User: What is the target, and where does the binder sit?

Expert: It is a cyanobacterial protein containing a glycoside hydrolase family 19 catalytic domain. The site is a largely nonpolar surface formed mainly by helices.

User: These are the sequences, numbered sequentially along each chain.

Target: MGKTDHGRGPIELSWNYNYGQVGEALGVDLLANPDLVKLDGAIAFQTALWFWMTPQTPKPSCHAVMTGGWMPSPDDVSKGRAPGFGMTINIINGGLECSIPTNDKVRDRVGFYERFTQMLGVSMGENVYCDRMAHY

Starting three-helix minibinder: DEEEELLKEFIEIMNEAYKEILEKFGGKLDNLSDEEKEEMAEIIYKHFEDLFKKYGLGEEVLVSFIVNIVSFFIQ

In silico complex, binder last:
């Protein structure tokens, strides 16, 4: 437990039990070779992509959040959760970045999101931050 | 099912994007400058924009996807 990849990278692989799921989806034995996530760039990108697309109950997938495929429950609403970029931060790393005053890591994510949306002439949408969301 | 097929299609496109990323960055994927992060994001955008259009996914979905992928490499 203390030797997990918890805190390594922004994607949830810091929770041991996801290695089996990710490995099966990618066709790579990540339970036997967990270091591949950090040592193989292709596997790292594929892992990030898997997490983006895959719900981890009670969390929706980030894909569902941004595409309108997720409707917050009354419980989610009471916790300040709503569709938007901030909810994707909550899914990815909410325990460290949400439910607290906006920290530098969140500012970096939002700053990059802002710059790229501006380049494309696209609205950032609603609910871009997660400081007032209950984290997972 | 359809969700599994979509993930496979995303993985195929990501593998092509990664080949270009590897050539440009020489395998450096940590401690990226803001400029390097933007360059990586542009590579990913180029490879995925047609797929997102194909599935009717909005540009803000694409941008949020790219930002989250690139942020995987930020400590």
């Amino acid at each position: 437990m203390g030797k997990t990849d918890h805190g390594r990278g922004p994607i949830e692989l810091s929770w041991n039990y996801n290695y089996g799921q990710v490995g099966e989806a990618l066709g790579v034995d990540l339970l036997a070779n967990p270091d591949l996530v950090k040592l193989d760039g292709a596997i790292a990108f594929q892992t990030a992509l898997w997490f983006w697309m895959t719900p981890q109950t009670p969390k929706p997938s980030c894909h569902a959040v941004m595409t309108g495929g997720w409707m917050p429950s009354p419980d989610d609403v009471s916790k300040g959760r709503a569709p938007g970029f901030g909810m994707t931060i909550n899914i990815i790393n909410g325990g460290l970045e949400c439910s607290i005053p906006t920290n530098d890591k969140v500012r970096d994510r939002v700053g990059f999101y802002e710059r790229f949306t501006q380049m494309l002439g696209v609205s950032m949408g609603e609910n871009v931050y997660c400081d007032r969301m209950a984290h997972y | 099912d359809e969700e599994e097929e979509l993930l496979k299609e995303f993985i195929e496109i990501m593998n092509e994007a990664y080949k270009e990323i590897l050539e440009k960055f020489g395998g450096k994927l940590d401690n990226l400058s803001d400029e390097e992060k933007e360059e990586m994001a542009e590579i990913i955008y180029k490879h995925f924009e047609d797929l997102f259009k194909k599935y009717g996914l909005g540009e803000e979905v694409l941008v949020s996807f790219i930002v989250n992928i690139v942020s995987f490499f930020i400590q």

How is each variant judged?

Expert: Against the reference, meaning the best design so far. All structures and binding outcomes are computed, not measured.

User: Binder F65 rests on target L49 and W52, while binder S71 grazes target R109. Would F65A with S71L bind better or worse?

Expert: Worse than the reference, by prediction. L71 reaches target R109 and F112, but A65 keeps only W52. Removing the ring may leave a cavity, though either mutation could be responsible.

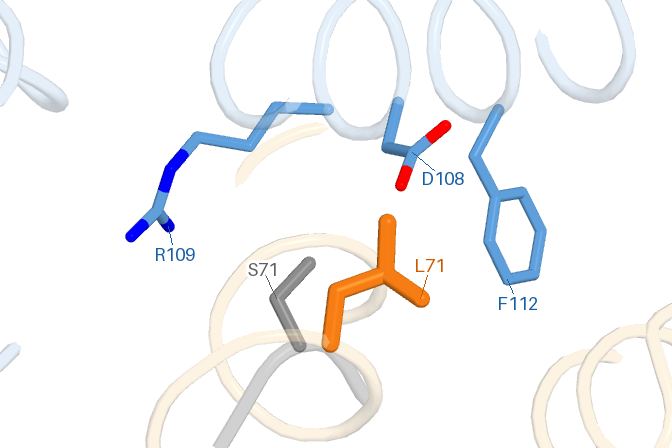
S71L beside target D108, R109 and F112, with the old side chain gray, the new one orange and target residues blue. These views use one predicted model apiece and draw its polar contacts as dashes; only those that persist from model to model count as bonds in the text.

User: Binder E42 lies against target F116. Characterise the effect of E42Y.

Expert: Favourable: predicted binding improves, and this becomes the reference. Y42 only brushes target F116 and M119, so direct contacts explain little. Removing a charge from nonpolar surroundings may help.

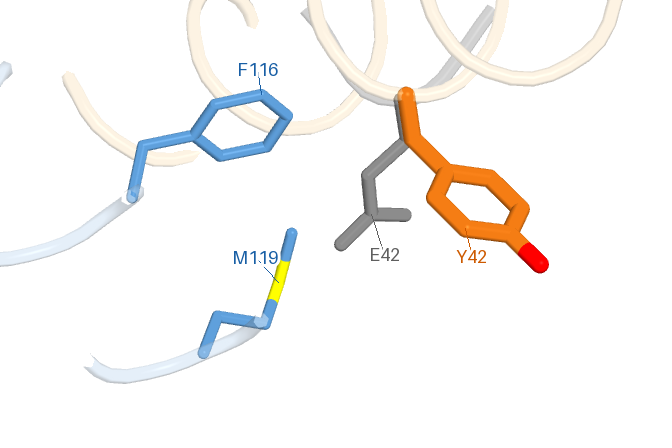
E42Y beside target F116 and M119.

User: Binder N15 hydrogen-bonds to target Q46, and binder F72 has no steady contact in this reference. Does N15Q with F72W affect binding?

Expert: It seems to: modelled binding weakens. Q15 loses the hydrogen bond, while W72 settles against target A48 and F51. The larger ring may fit awkwardly, but the two effects cannot be separated.

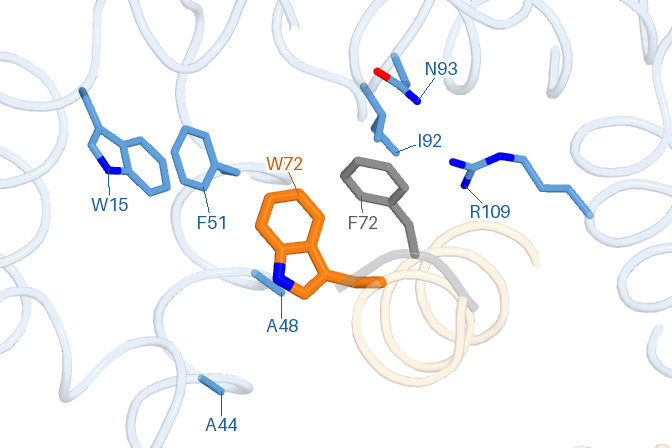
F72W among target A44, A48, F51 and I92.

User: Binder F10 contacts target L49 and M53. Does F10M gain or lose affinity?

Expert: It gains predicted affinity and is carried forward. M10 keeps both partners, while binder E3 picks up target M53 and binder E38 picks up target M119. Flexible methionine perhaps lets the helices seat better than a rigid ring does.

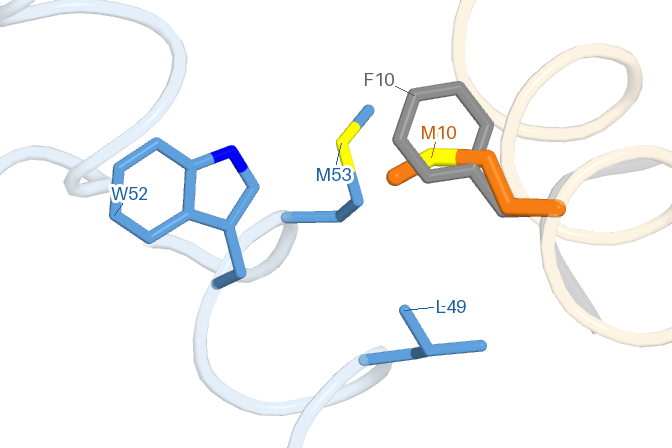
F10M beside target L49, W52 and M53.

User: Binder A41 sits against target F112 and F116. True or false: A41V would outperform the reference.

Expert: False, it is predicted to underperform. V41 holds target F116 but loses F112. Valine branches right beside the backbone, which may suit this helical position poorly.

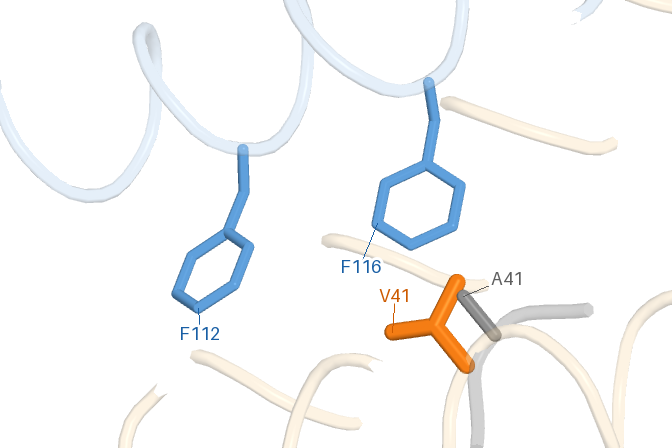
A41V beside target F112 and F116.

User: Would A41L, replacing that same alanine against the two rings, bind better or worse?

Expert: Neither; the prediction is about the same, so alanine stays. L41 touches both target F112 and F116. Leucine branches farther out, suggesting that valine's problem is shape rather than size.

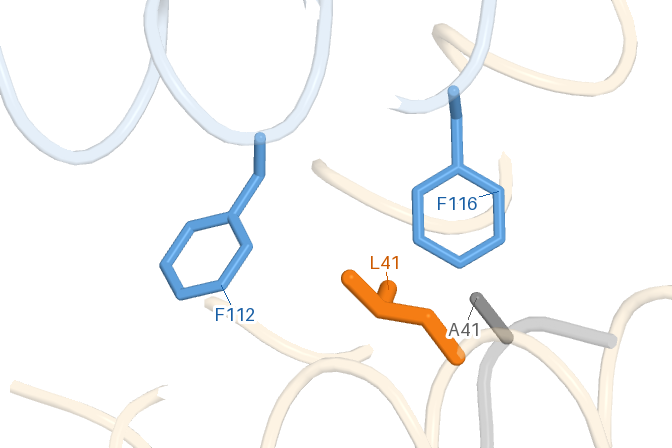
A41L beside target F112 and F116.

User: Binder L57, in a loop, touches target H63, and binder I66 touches target F116. Characterise L57I with I66Y.

Expert: Unfavourable: computed binding suffers. Both keep their partners, but binder A41 loses target F112. The bulky tyrosine might displace neighbouring side chains, although neither mutation is tested alone.

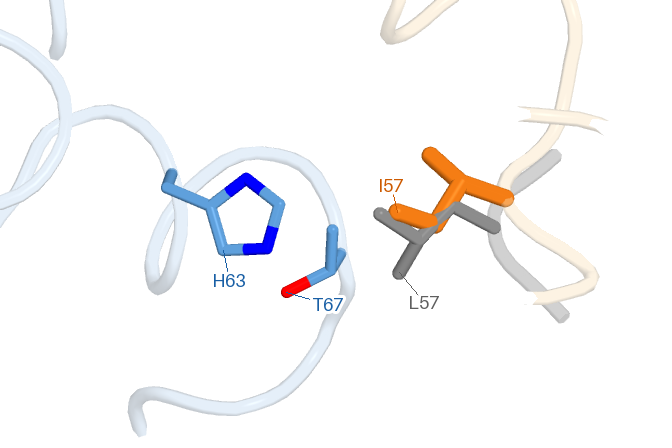
L57I beside target H63 and T67.

User: Binder K37 leans on target F112. Binder E38 forms a salt bridge with target R115 and touches M119. Does K37E with E38F affect binding?

Expert: It doesn't appear to in the prediction, and neither is kept. E37 scarcely reaches target F112, while F38 spreads over F112, R115, F116 and M119. Binder E35 takes over the salt bridge, so gains and losses may cancel.

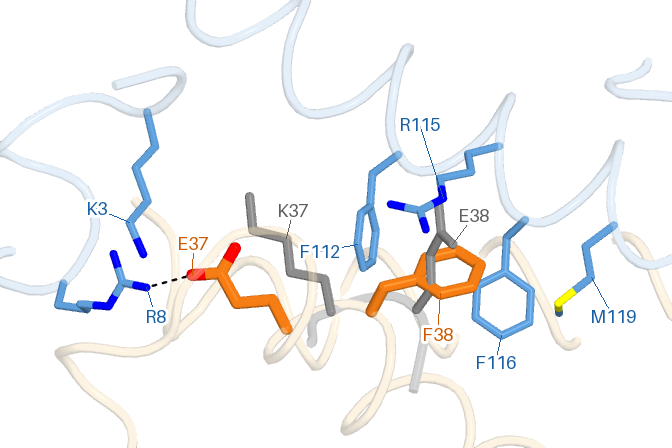
K37E and E38F near target F112, R115, F116 and M119.

User: Does E38R, replacing that salt-bridging glutamate, gain or lose affinity?

Expert: It loses predicted affinity. R38 only skims target F112 and F116. The bridge disappears with no substitute, and the new positive charge probably repels target R115.

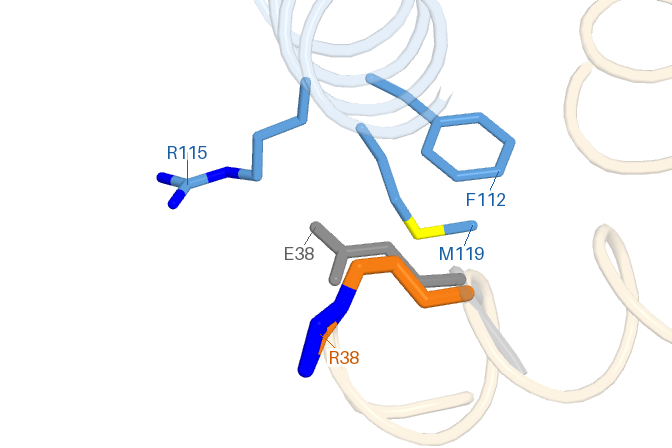
E38R near target F112, R115 and M119.

User: Binder Y18 covers target G41, A42 and F45. Binder V63 nestles among target Y113, F116, T117 and V122. True or false: Y18Q with V63I would outperform the reference.

Expert: False, it is expected to underperform. Q18 loses target G41, and I63 trades target V122 for L120. Lost aromatic cover or crowding in the pocket could each explain it.

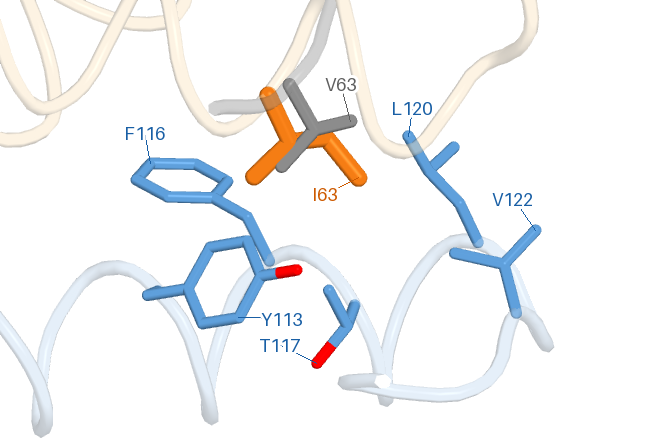
V63I among target Y113, F116, T117, L120 and V122.

User: Binder S64 touches target M66. Would S64G bind better or worse?

Expert: Worse, according to the prediction. G64 makes only glancing contact with target W52, M66, F85 and Y113. Glycine probably leaves a gap and makes the helix less stable.

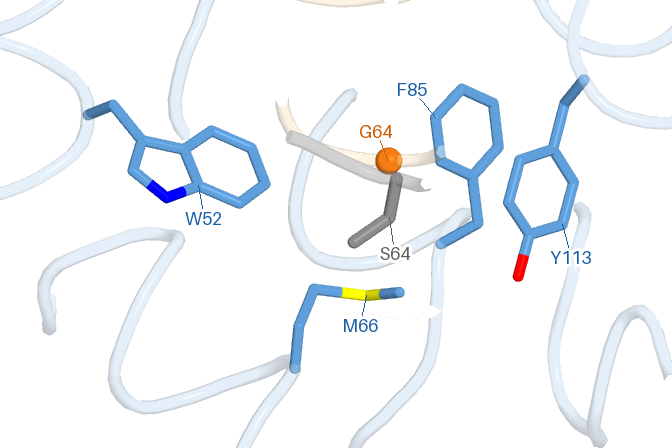
S64G near target W52, M66, F85 and Y113.

User: Back at binder V63, in its pocket of target Y113, F116, T117 and V122, characterise V63K.

Expert: Strongly unfavourable: predicted binding suffers greatly. K63 keeps all four partners and even hydrogen-bonds to the backbone of target S123. That is probably poor compensation for putting a long, charged side chain in a mostly nonpolar pocket.

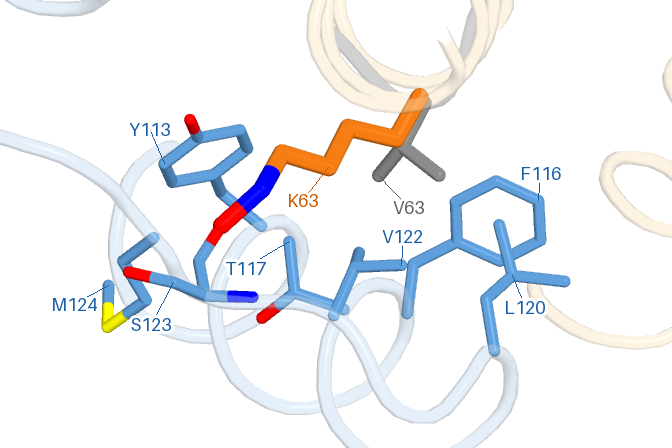
V63K among target Y113, F116, T117, V122 and S123.

User: Binder M14 lies across target F45 and L49. Does M14L affect binding?

Expert: It seems to: computed binding weakens. L14 keeps both partners, but binder L29 loses target F45 and binder E3 loses target M53. Branched leucine may fit less comfortably and shift the binder.

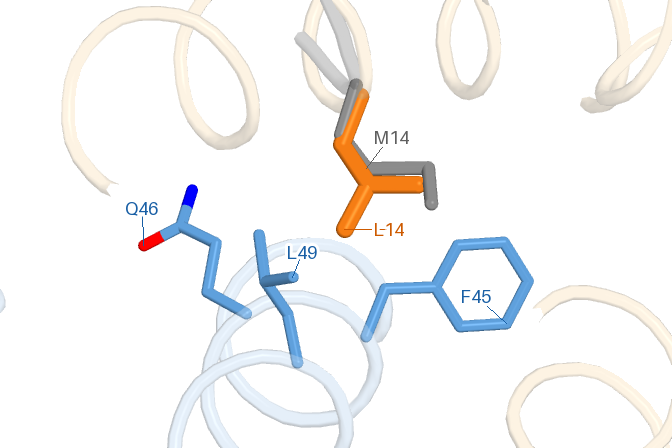
M14L beside target F45, Q46 and L49.

User: Binder L29, in a loop, touches target F45, while binder E35 has no steady contact. Does L29M with E35H gain or lose affinity?

Expert: Neither; predicted affinity is essentially unchanged, so the reference stands. M29 hardly reaches target F45, and H35 finds no steady partner. Both positions seem peripheral.

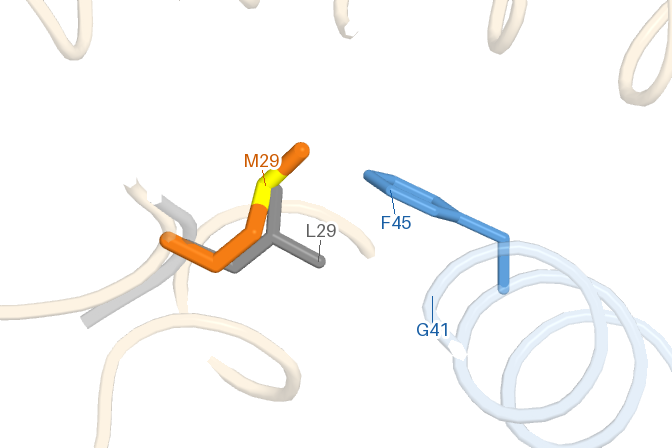
L29M near target G41 and F45.

User: Binder L7 contacts target L49, W50 and M53. Binder F73 currently contacts target A48, F51 and I92. True or false: L7F with F73V would outperform the reference.

Expert: True, it is predicted to do so by a wide margin, and it becomes the reference. F7 keeps the same partners, V73 lies against target A44 and F45, and binder F72 gains target T47 and F51. The ring at 7 may cover its patch better, while the smaller valine may make room for F72. Neither mutation can be credited alone.

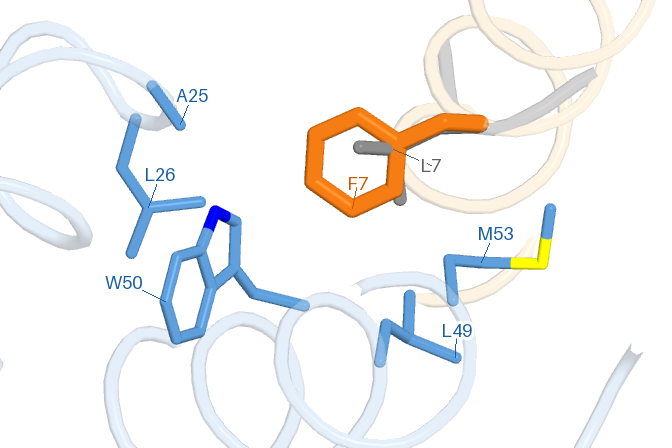
L7F among target A25, L26, L49, W50 and M53.

User: Binder N15 still hydrogen-bonds to target Q46. Would N15S bind better or worse?

Expert: Neither; modelled binding is about the same, and N15 stays. S15 makes no steady contact, so the hydrogen bond seems dispensable. That hints that F72W caused the earlier paired loss, though serine is not glutamine and the reference has changed.

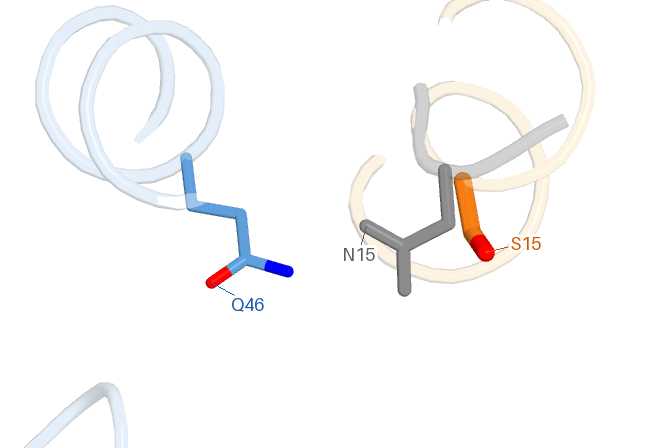
N15S near target Q46.

User: Which design is best overall?

Expert: The one carrying L7F, F10M, E42Y and F73V, predicted to bind far better than the start.

Its sequence: DEEEELFKEMIEIMNEAYKEILEKFGGKLDNLSDEEKEEMAYIIYKHFEDLFKKYGLGEEVLVSFIVNIVSFVIQ

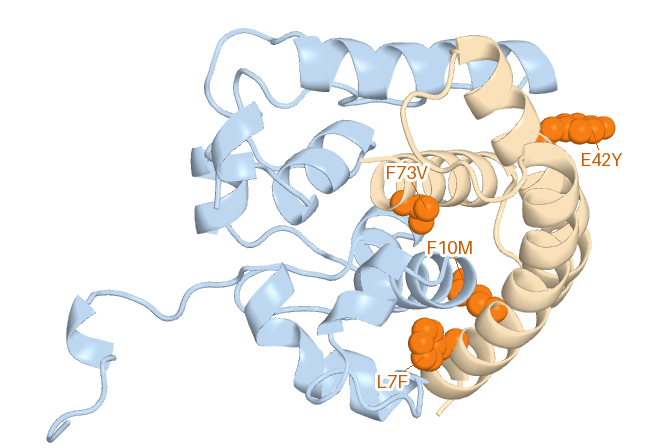
The final complex, with the target pale blue, the binder pale orange and side chains that differ from the start as orange spheres.

User: What does this target want from a binder?

Expert: The predictions favour well-fitted nonpolar side chains on two patches. On target F45, L49, W50 and M53, they prefer methionine at binder 10 and 14, with aromatic F7, Y18 and F65 in support, though those three are tested only in pairs. Binder V73, introduced with F7, sits beside F72 at the edge of this patch.

On target F112, Y113 and F116, they favour valine at binder 63, alanine or leucine at 41, and tyrosine over glutamate at nearby 42. Serine beats glycine at binder 64, and an acidic residue near target R115 appears useful. Binder 15, 29 and 35 seem more tolerant.

The predictions argue against positive charge at binder 38 and especially 63, valine at 41 and leucine at 14. An added contact or hydrogen bond does not by itself improve predicted binding; the side chain's shape and charge must suit its surroundings.